# Designing a nanobody against a Paraburkholderia GFA family protein

The target was a GFA family protein from Paraburkholderia, possibly a single domain of it. Its binding site spanned several strands, neighboring loops and a few helical residues.

Target sequence: MKFEALIDFSTGTGKCNCSYCGKLRLWLVQVQPQAFVLLWGEGDLTHYEGNNPLAHHPFCKHCGVHVFDRVDMPNATGYPYVNVNIMCIDDFDLNEALDAPISYANGLANDWGNPPRETRHL

Starting nanobody: EVQLVESGGGLVQPGGSLRLSCAASGVTSIILQAGWFRQAPGKGREFVATHWRVGGTDRTNYADSVKGRFTISRDNAGNSVYLQMNSLRAEDTAVYYCLFQILENNNFWLISDYWGQGTQVTVSS

Structure prediction before any mutation:
């Protein structure tokens, strides 16, 4: 599976302790959908359906890696967006990503504006 | 608090032009994108155009129905967005709403949409 994306770490990155993100230890950067292109390997994806039917969580059916997710929005409520797993980006500048802010969310408590008590394991 | 003020609507003949403006005040956080939606009588609100920046480069996207006729732009500070509407048609008649998508407190997880009150565009002979 191969993708291309226009990445701008200056808008920040995200980590979350919810049961899905915490188990995968996801480190995410947001990308506009028009700046994300899946080049090949779509047939190797399968999907996890969580509680939000507009949030799409494809992962590789052969290795189990979560490469990106996609959140759709109704037209009246805003724009869709894509989150990319930073560690799935080939040849990214690690120092640029590490210098970017990380927003930690306490998703287990449904508290997206605040970090959990502990973040060192995320 | 974020406030949006639209202007530039009005009555115009088919084939004419209008320029819409939307000024945002009170923005203290990252603007992810800004753009325009419209709502014709008896219809839902529909996407028109959006503008965002990636690494200092301007990016745009348009609905197929307006591509080639409408041009979206932003000022250098990014707090105002504009829609140049050329070759207007009767089907462009709608209330036009600007939208700013903002990363609240610069928090990756808190994405909010702010809407203007709307400005009427009427295309009639």
């Amino acid at each position: 599976m191969k993708f291309e994306a226009l990445i701008d770490f200056s808008t920040g990155t995200g980590k979350c302790n919810c049961s899905y993100c915490g188990k995968l230890r996801l480190w995410l950067v947001q990308v506009q959908p028009q700046a994300f292109v899946l080049l090949w390997g779509e047939g190797d994806l399968t999907h996890y359906e969580g509680n939000n039917p507009l949030a799409h969580h494809p992962f590789c059916k052969h290795c189990g890696v979560h490469v990106f997710d996609r959140v759709d929005m109704p037209n009246a409520t805003g724009y869709p967006y894509v989150n990319v797993n930073i560690m799935c980006i080939d040849d990214f500048d690690l120092n640029e990503a590490l210098d970017a802010p990380i927003s930690y969310a306490n998703g287990l408590a449904n508290d997206w504006g605040n970090p959990p008590r502990e973040t060192r394991h995320l | 608090e974020v406030q949006l003020v639209e202007s530039g609507g009005g009555l115009v003949q088919p084939g004419g032009s209008l320029r819409l403006s939307c000024a945002a005040s009170g923005v203290t956080s990252i603007i992810l994108q800004a753009g325009w939606f419209r709502q014709a009588p008896g219809k839902g609100r529909e996407f028109v155009a959006t503008h965002w920046r990636v690494g200092g480069t301007d990016r745009t996207n348009y609905a197929d129905s307006v591509k080639g006729r409408f041009t979206i732009s932003r000022d250098n500070a990014g707090n105002s967005v504009y829609l140049q509407m050329n070759s207007l048609r009767a089907e462009d008649t709608a209330v036009y709403y600007c939208l700013f998508q903002i990363l609240e407190n610069n928090n990756f997880w808190l994405i909010s949409d702010y809407w203007g009150q709307g400005t009427q565009v009427t295309v009639s002979s």

All structures and binding changes were computational predictions, not measurements. Residues were numbered sequentially along each chain, not by an antibody scheme. Substitutions were always in the binder, and each mutant was built on the best design so far.

## 1. Q33N

Our model estimated that Q33N boosted binding. The shorter CDR1 amide kept its hydrogen bond to target Q32 and its packing against Y79. Binder L99 gained contact with target G78, and binder Q101 hydrogen-bonded to the Y79 backbone, suggesting a closer fit around that loop. Q33N was carried forward.

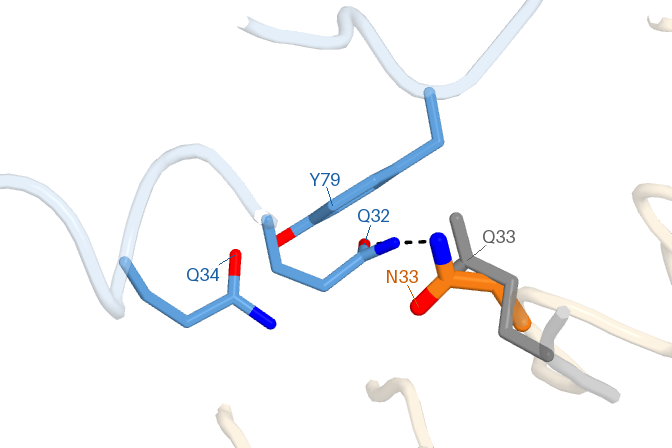
Q33N beside target Q32, Q34 and Y79, with the old side chain gray, the new one orange and target residues blue. Throughout, dashed lines are the polar contacts of just the one model drawn; the description keeps to bonds found in a majority of the models.

## 2. F108E

F108E sharply impaired predicted binding. In CDR3, F108 had rested against target strand residues T13, G14, L28, V29, Q30 and N83. The mutant could not be placed reliably, probably because glutamate brought a charge to a surface suited to a nonpolar ring.

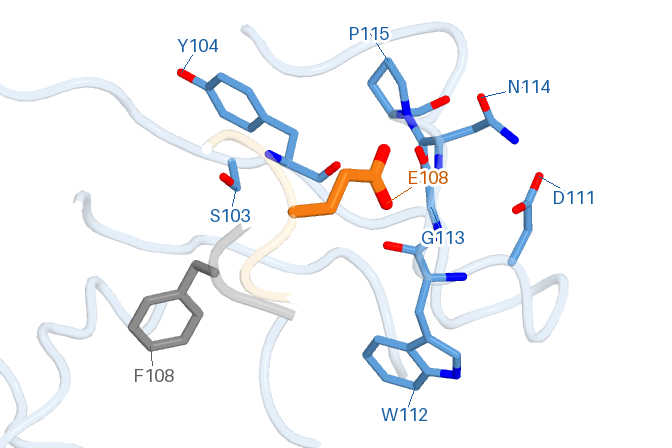
F108E overlaid on the earlier design's pose, near target S103, Y104 and W112.

## 3. L32I/N33G/V54G

The binder bearing L32I/N33G/V54G fell far below the best design so far in predicted binding. Binder L32 had only grazed the target, but N33 had engaged target Q32 and Y79, and V54 in CDR2 had touched target L6. The glycines removed both side chains and may have loosened the loops; no dependable complex emerged.

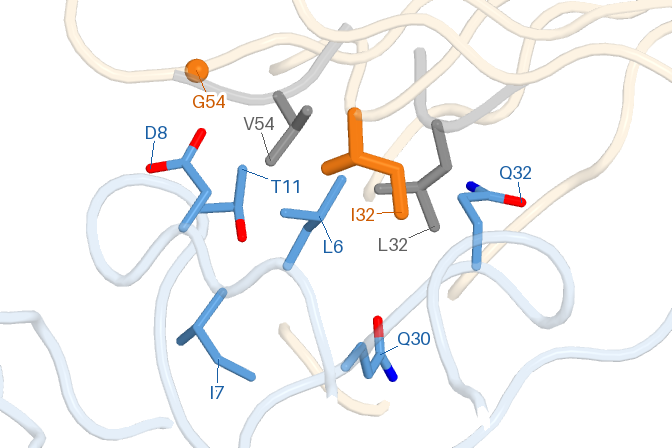
V54G and L32I with target L6, I7, D8, Q30 and Q32.

## 4. F108H

The F108H change greatly decreased the binder's predicted affinity and left its placement uncertain. Histidine is aromatic but smaller and more polar than phenylalanine, so the patch around target L28 and V29 apparently needed more than a flat ring.

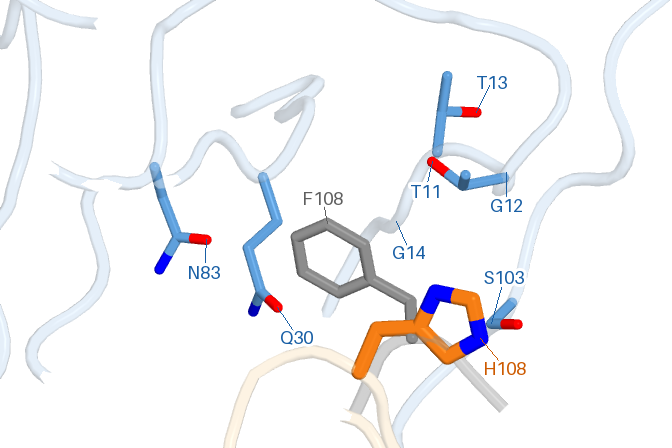
F108H with target T13, G14, Q30 and N83.

## 5. N33Q/L99M/F108L

N33Q/L99M/F108L was predicted to strongly disfavor complex formation. It reversed the helpful Q33N, altered a CDR3 contact with target G78 and Y79, and removed the ring at binder position 108. Leucine may have covered the strands too sparsely, but no trustworthy structure was available to check.

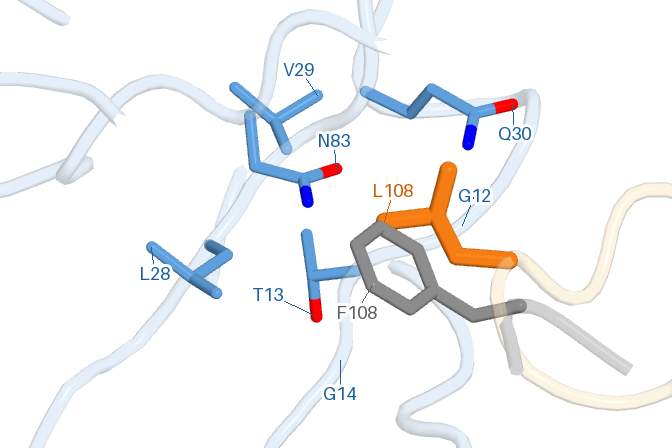
F108L with target G14, L28, V29 and Q30.

## 6. I30V/N33D/I111L

Introduced into this binder, I30V/N33D/I111L was a major setback for modelled binding, with no convincing docked arrangement. Binder I30 had contacted target T11, and binder I111 target Y81. Both substitutions there were conservative, making the new charge near target Q32 and Y79 a plausible but unproven cause.

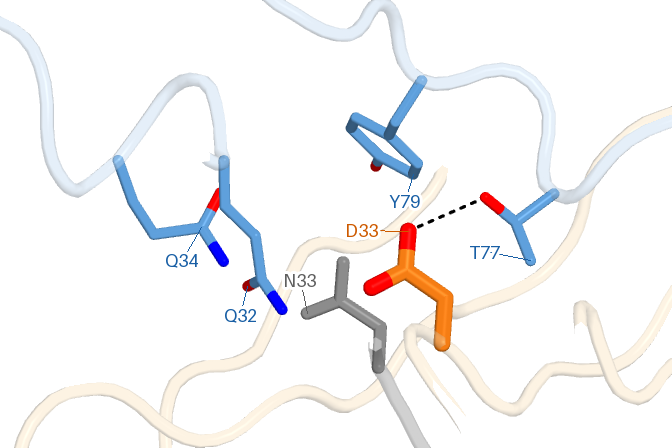
N33D with target Q32, Q34, T77 and Y79.

## 7. W52S/F108L/W109V

Our model estimated that W52S/F108L/W109V greatly diminished binding. Binder W52 had lain against target Q32 and Q34. Binder W109 had nestled among target C16, A105 and W112 while hydrogen-bonding to the K15 and S103 backbones. Losing both indoles along with F108 probably left too little surface to define a complex.

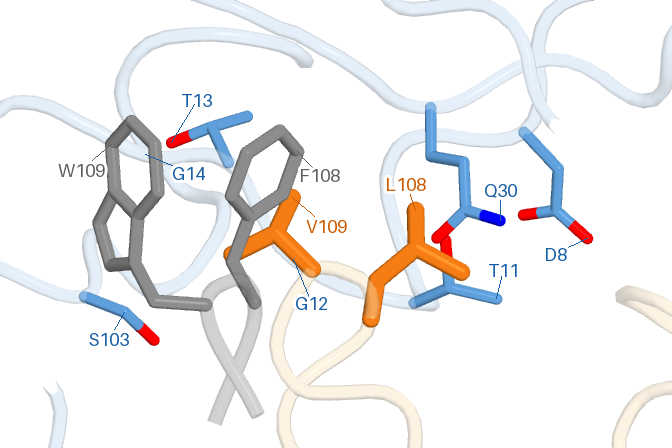
W109V and F108L overlaid on the earlier design's pose, near target T13, G14, Q30 and S103.

## 8. G55K/N105G/D113N

G55K/N105G/D113N was worth a look, because it improved predicted binding. In CDR2, K55 kept the backbone hydrogen bond to target D8, added packing there and formed a salt bridge with target E96. Binder position 105 still made no steady contact, and 113 only brushed the target. Elsewhere, new backbone hydrogen bonds reached target Q32 and Y79. A positive charge beside acidic residues was the likeliest explanation, though it was not tested alone. All three substitutions were kept.

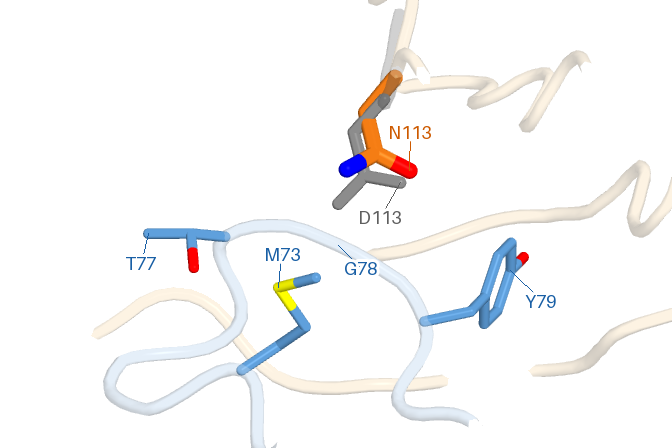
D113N with target M73, T77, G78 and Y79.

## 9. T50I/W109I/L110D

The binder bearing T50I/W109I/L110D badly underperformed the best design so far in the predictions, finding no clear orientation. Binder T50 had touched target Y79, and binder L110 target W112 and G113. Isoleucine could not reproduce the indole of W109, and aspartate probably suited the target's tryptophan poorly.

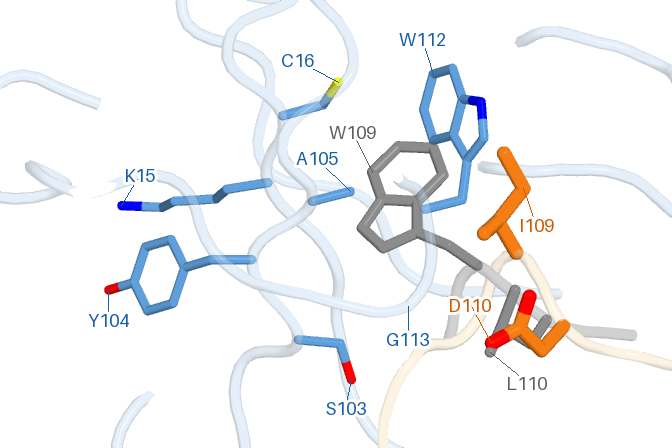
W109I and L110D overlaid on the earlier design's pose, near target K15, S103, W112 and G113.

## 10. G35A/W52L/F108H

The G35A/W52L/F108H change steeply decreased computed affinity and gave no reliable structure. Binder G35 had made a backbone hydrogen bond to target Y79, and binder W52 had covered target Q32 and A35. F108H alone had already been very damaging, so the other substitutions could not be judged.

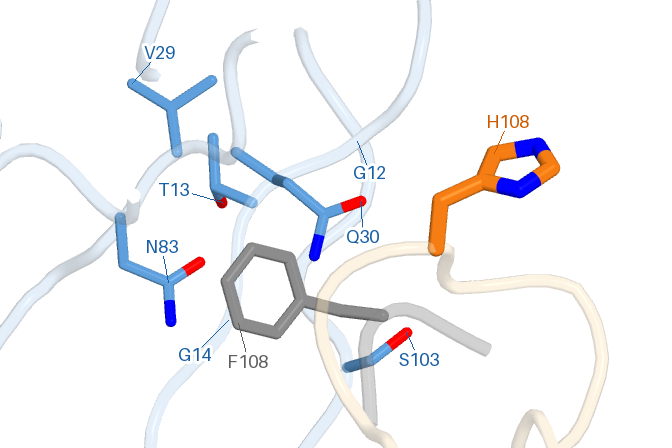
F108H with target T13, G14, V29 and N83.

## 11. K55Y/F108N/I111H

K55Y/F108N/I111H likely disfavored complex formation, by a wide predicted margin. It removed the charge paired with target E96 and put polar groups where the binder had met target L28, V29 and Y81. Any of these could have explained why the mutant had no settled position.

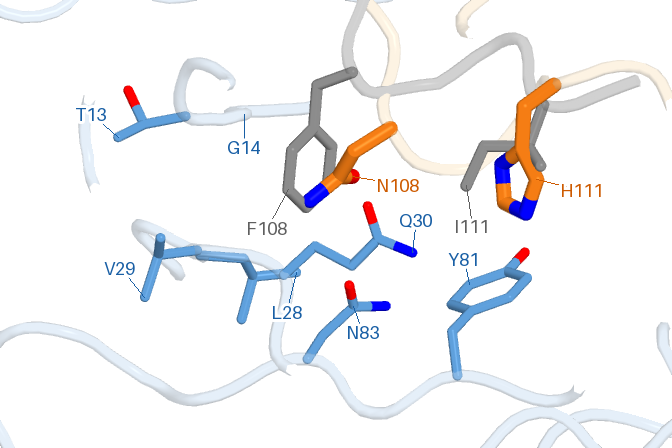
F108N and I111H overlaid on the earlier design's pose, near target L28, V29, Y81 and N83.

## 12. W109F/I111P/N113D

W109F/I111P/N113D was a large setback for predicted binding. Binder F109 occupied the tryptophan's site but, lacking a ring NH, made no hydrogen bonds to the target K15 and S103 backbones. Binder P111 lost contact with target Y81 and may have distorted CDR3, while binder D113 stayed peripheral. Backbone bonds from binder L32 and W36 also disappeared.

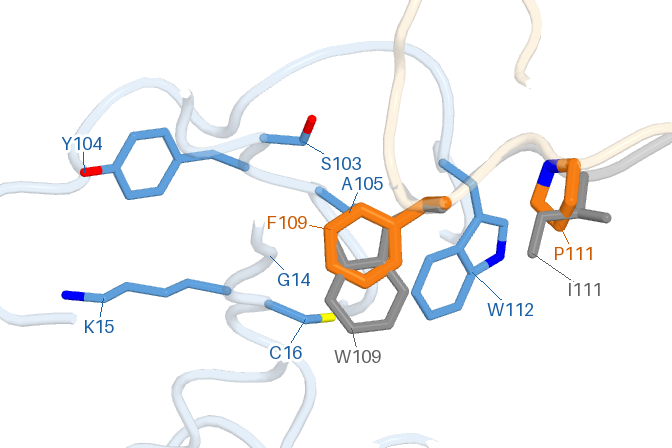
W109F and I111P with target K15, C16, S103 and W112.

## 13. V54Y/L99V/L110M

Our model estimated that V54Y/L99V/L110M boosted binding. Where valine had reached only target L6, the larger Y54 lay along L6, I7 and D8 and hydrogen-bonded to the I7 backbone. Binder V99 gave up target G78 but gained a backbone hydrogen bond to Y79, and binder M110 kept leucine's contacts.

Nearby, binder N113 gained a hydrogen bond to target Y79 while binder W36 and A49 lost theirs. Tyrosine's reach plausibly helped, but its share was not isolated. All three substitutions were carried forward.

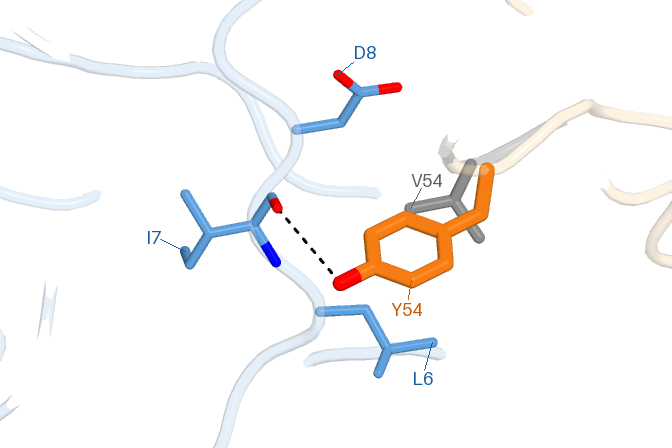
V54Y with target L6, I7 and D8.

## 14. L32Q/V99F/N113L

L32Q/V99F/N113L was worth a look, because it severely impaired modelled binding. Binder position 32 traded its backbone hydrogen bond to target Q32 for a bond to Q30. Binder positions 35, 99 and 113 all lost hydrogen bonds to target Y79, perhaps because the bulky phenylalanine crowded that loop and leucine lacked asparagine's amide.

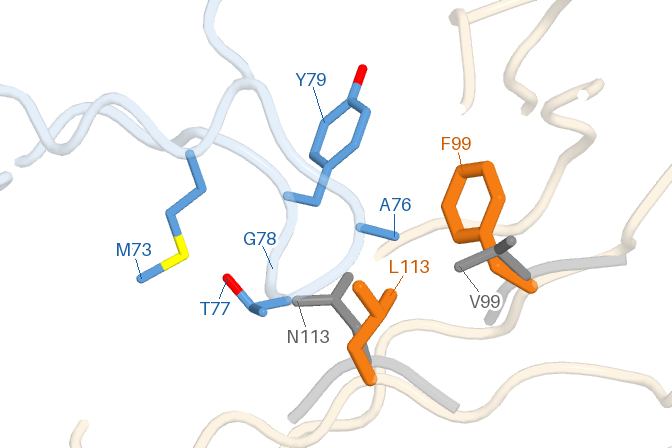
N113L and V99F with target A76, T77, G78 and Y79.

## 15. Y54E/N107G/F108H

The binder bearing Y54E/N107G/F108H was predicted to perform far worse than the best design so far, with no credible binding mode. Glutamate replaced the ring beside acidic target D8, whereas binder N107 had made only glancing contact. F108H could have accounted for the loss by itself.

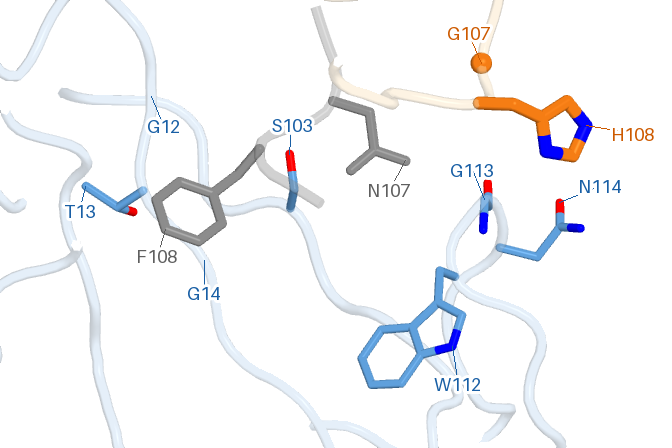
F108H and N107G overlaid on the earlier design's pose, near target G14, S103, W112 and G113.

## 16. Y54L/F108Q/N113S

The Y54L/F108Q/N113S change greatly decreased expected affinity and left the complex unresolved. It shortened side chains that had hydrogen-bonded to the target I7 and Y79 backbones. Glutamine also probably packed poorly on the strands that binder F108 had covered.

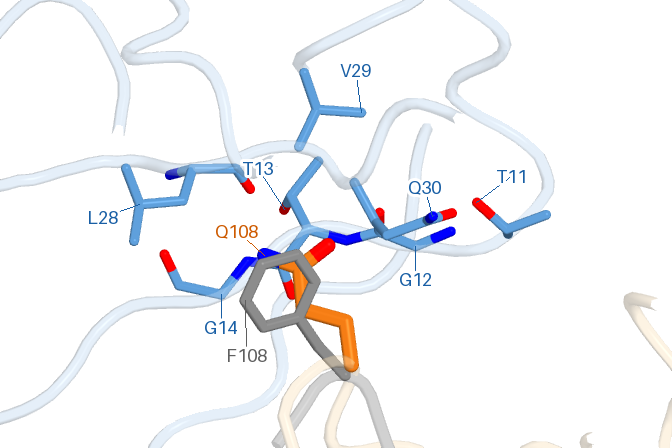
F108Q overlaid on the earlier design's pose, near target T13, G14, L28 and V29.

## The best design

Mutant 13 was the best overall, with far better predicted binding than the start and a confidently modelled interface. It carried Q33N/V54Y/G55K/L99V/N105G/L110M/D113N.

Final sequence: EVQLVESGGGLVQPGGSLRLSCAASGVTSIILNAGWFRQAPGKGREFVATHWRYKGTDRTNYADSVKGRFTISRDNAGNSVYLQMNSLRAEDTAVYYCVFQILEGNNFWMISNYWGQGTQVTVSS

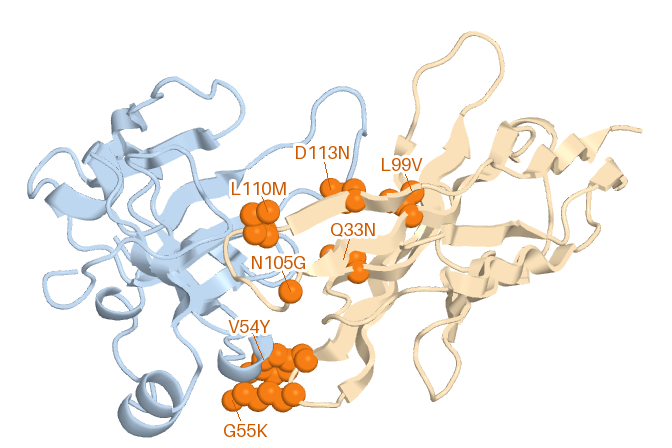
The whole final complex, with the target pale blue, the binder pale orange and side chains that differ from the start as orange spheres.

## What this target wanted from a binder

The predictions favored a CDR3 with phenylalanine at 108 against the target's strands, tryptophan at 109 for both packing and hydrogen bonding, and nonpolar residues at 110 and 111. The evidence was firmest for F108, since the others were changed only in combinations.

Around target Y79, they favored compact binder residues (N33, V99 and N113) alongside framework F37 and F47. In CDR2, they favored retaining W52, with tyrosine at 54 along target L6 to D8 and lysine at 55 near target D8 and E96. Among the gains, only Q33N was tested alone.

The predictions argued against replacing F108, as its charged and polar single substitutions showed. More tentatively, they argued against shrinking W52 or W109, glycine or aspartate at 33, a bulky ring at 99, an acid at 54 or 110, and proline at 111.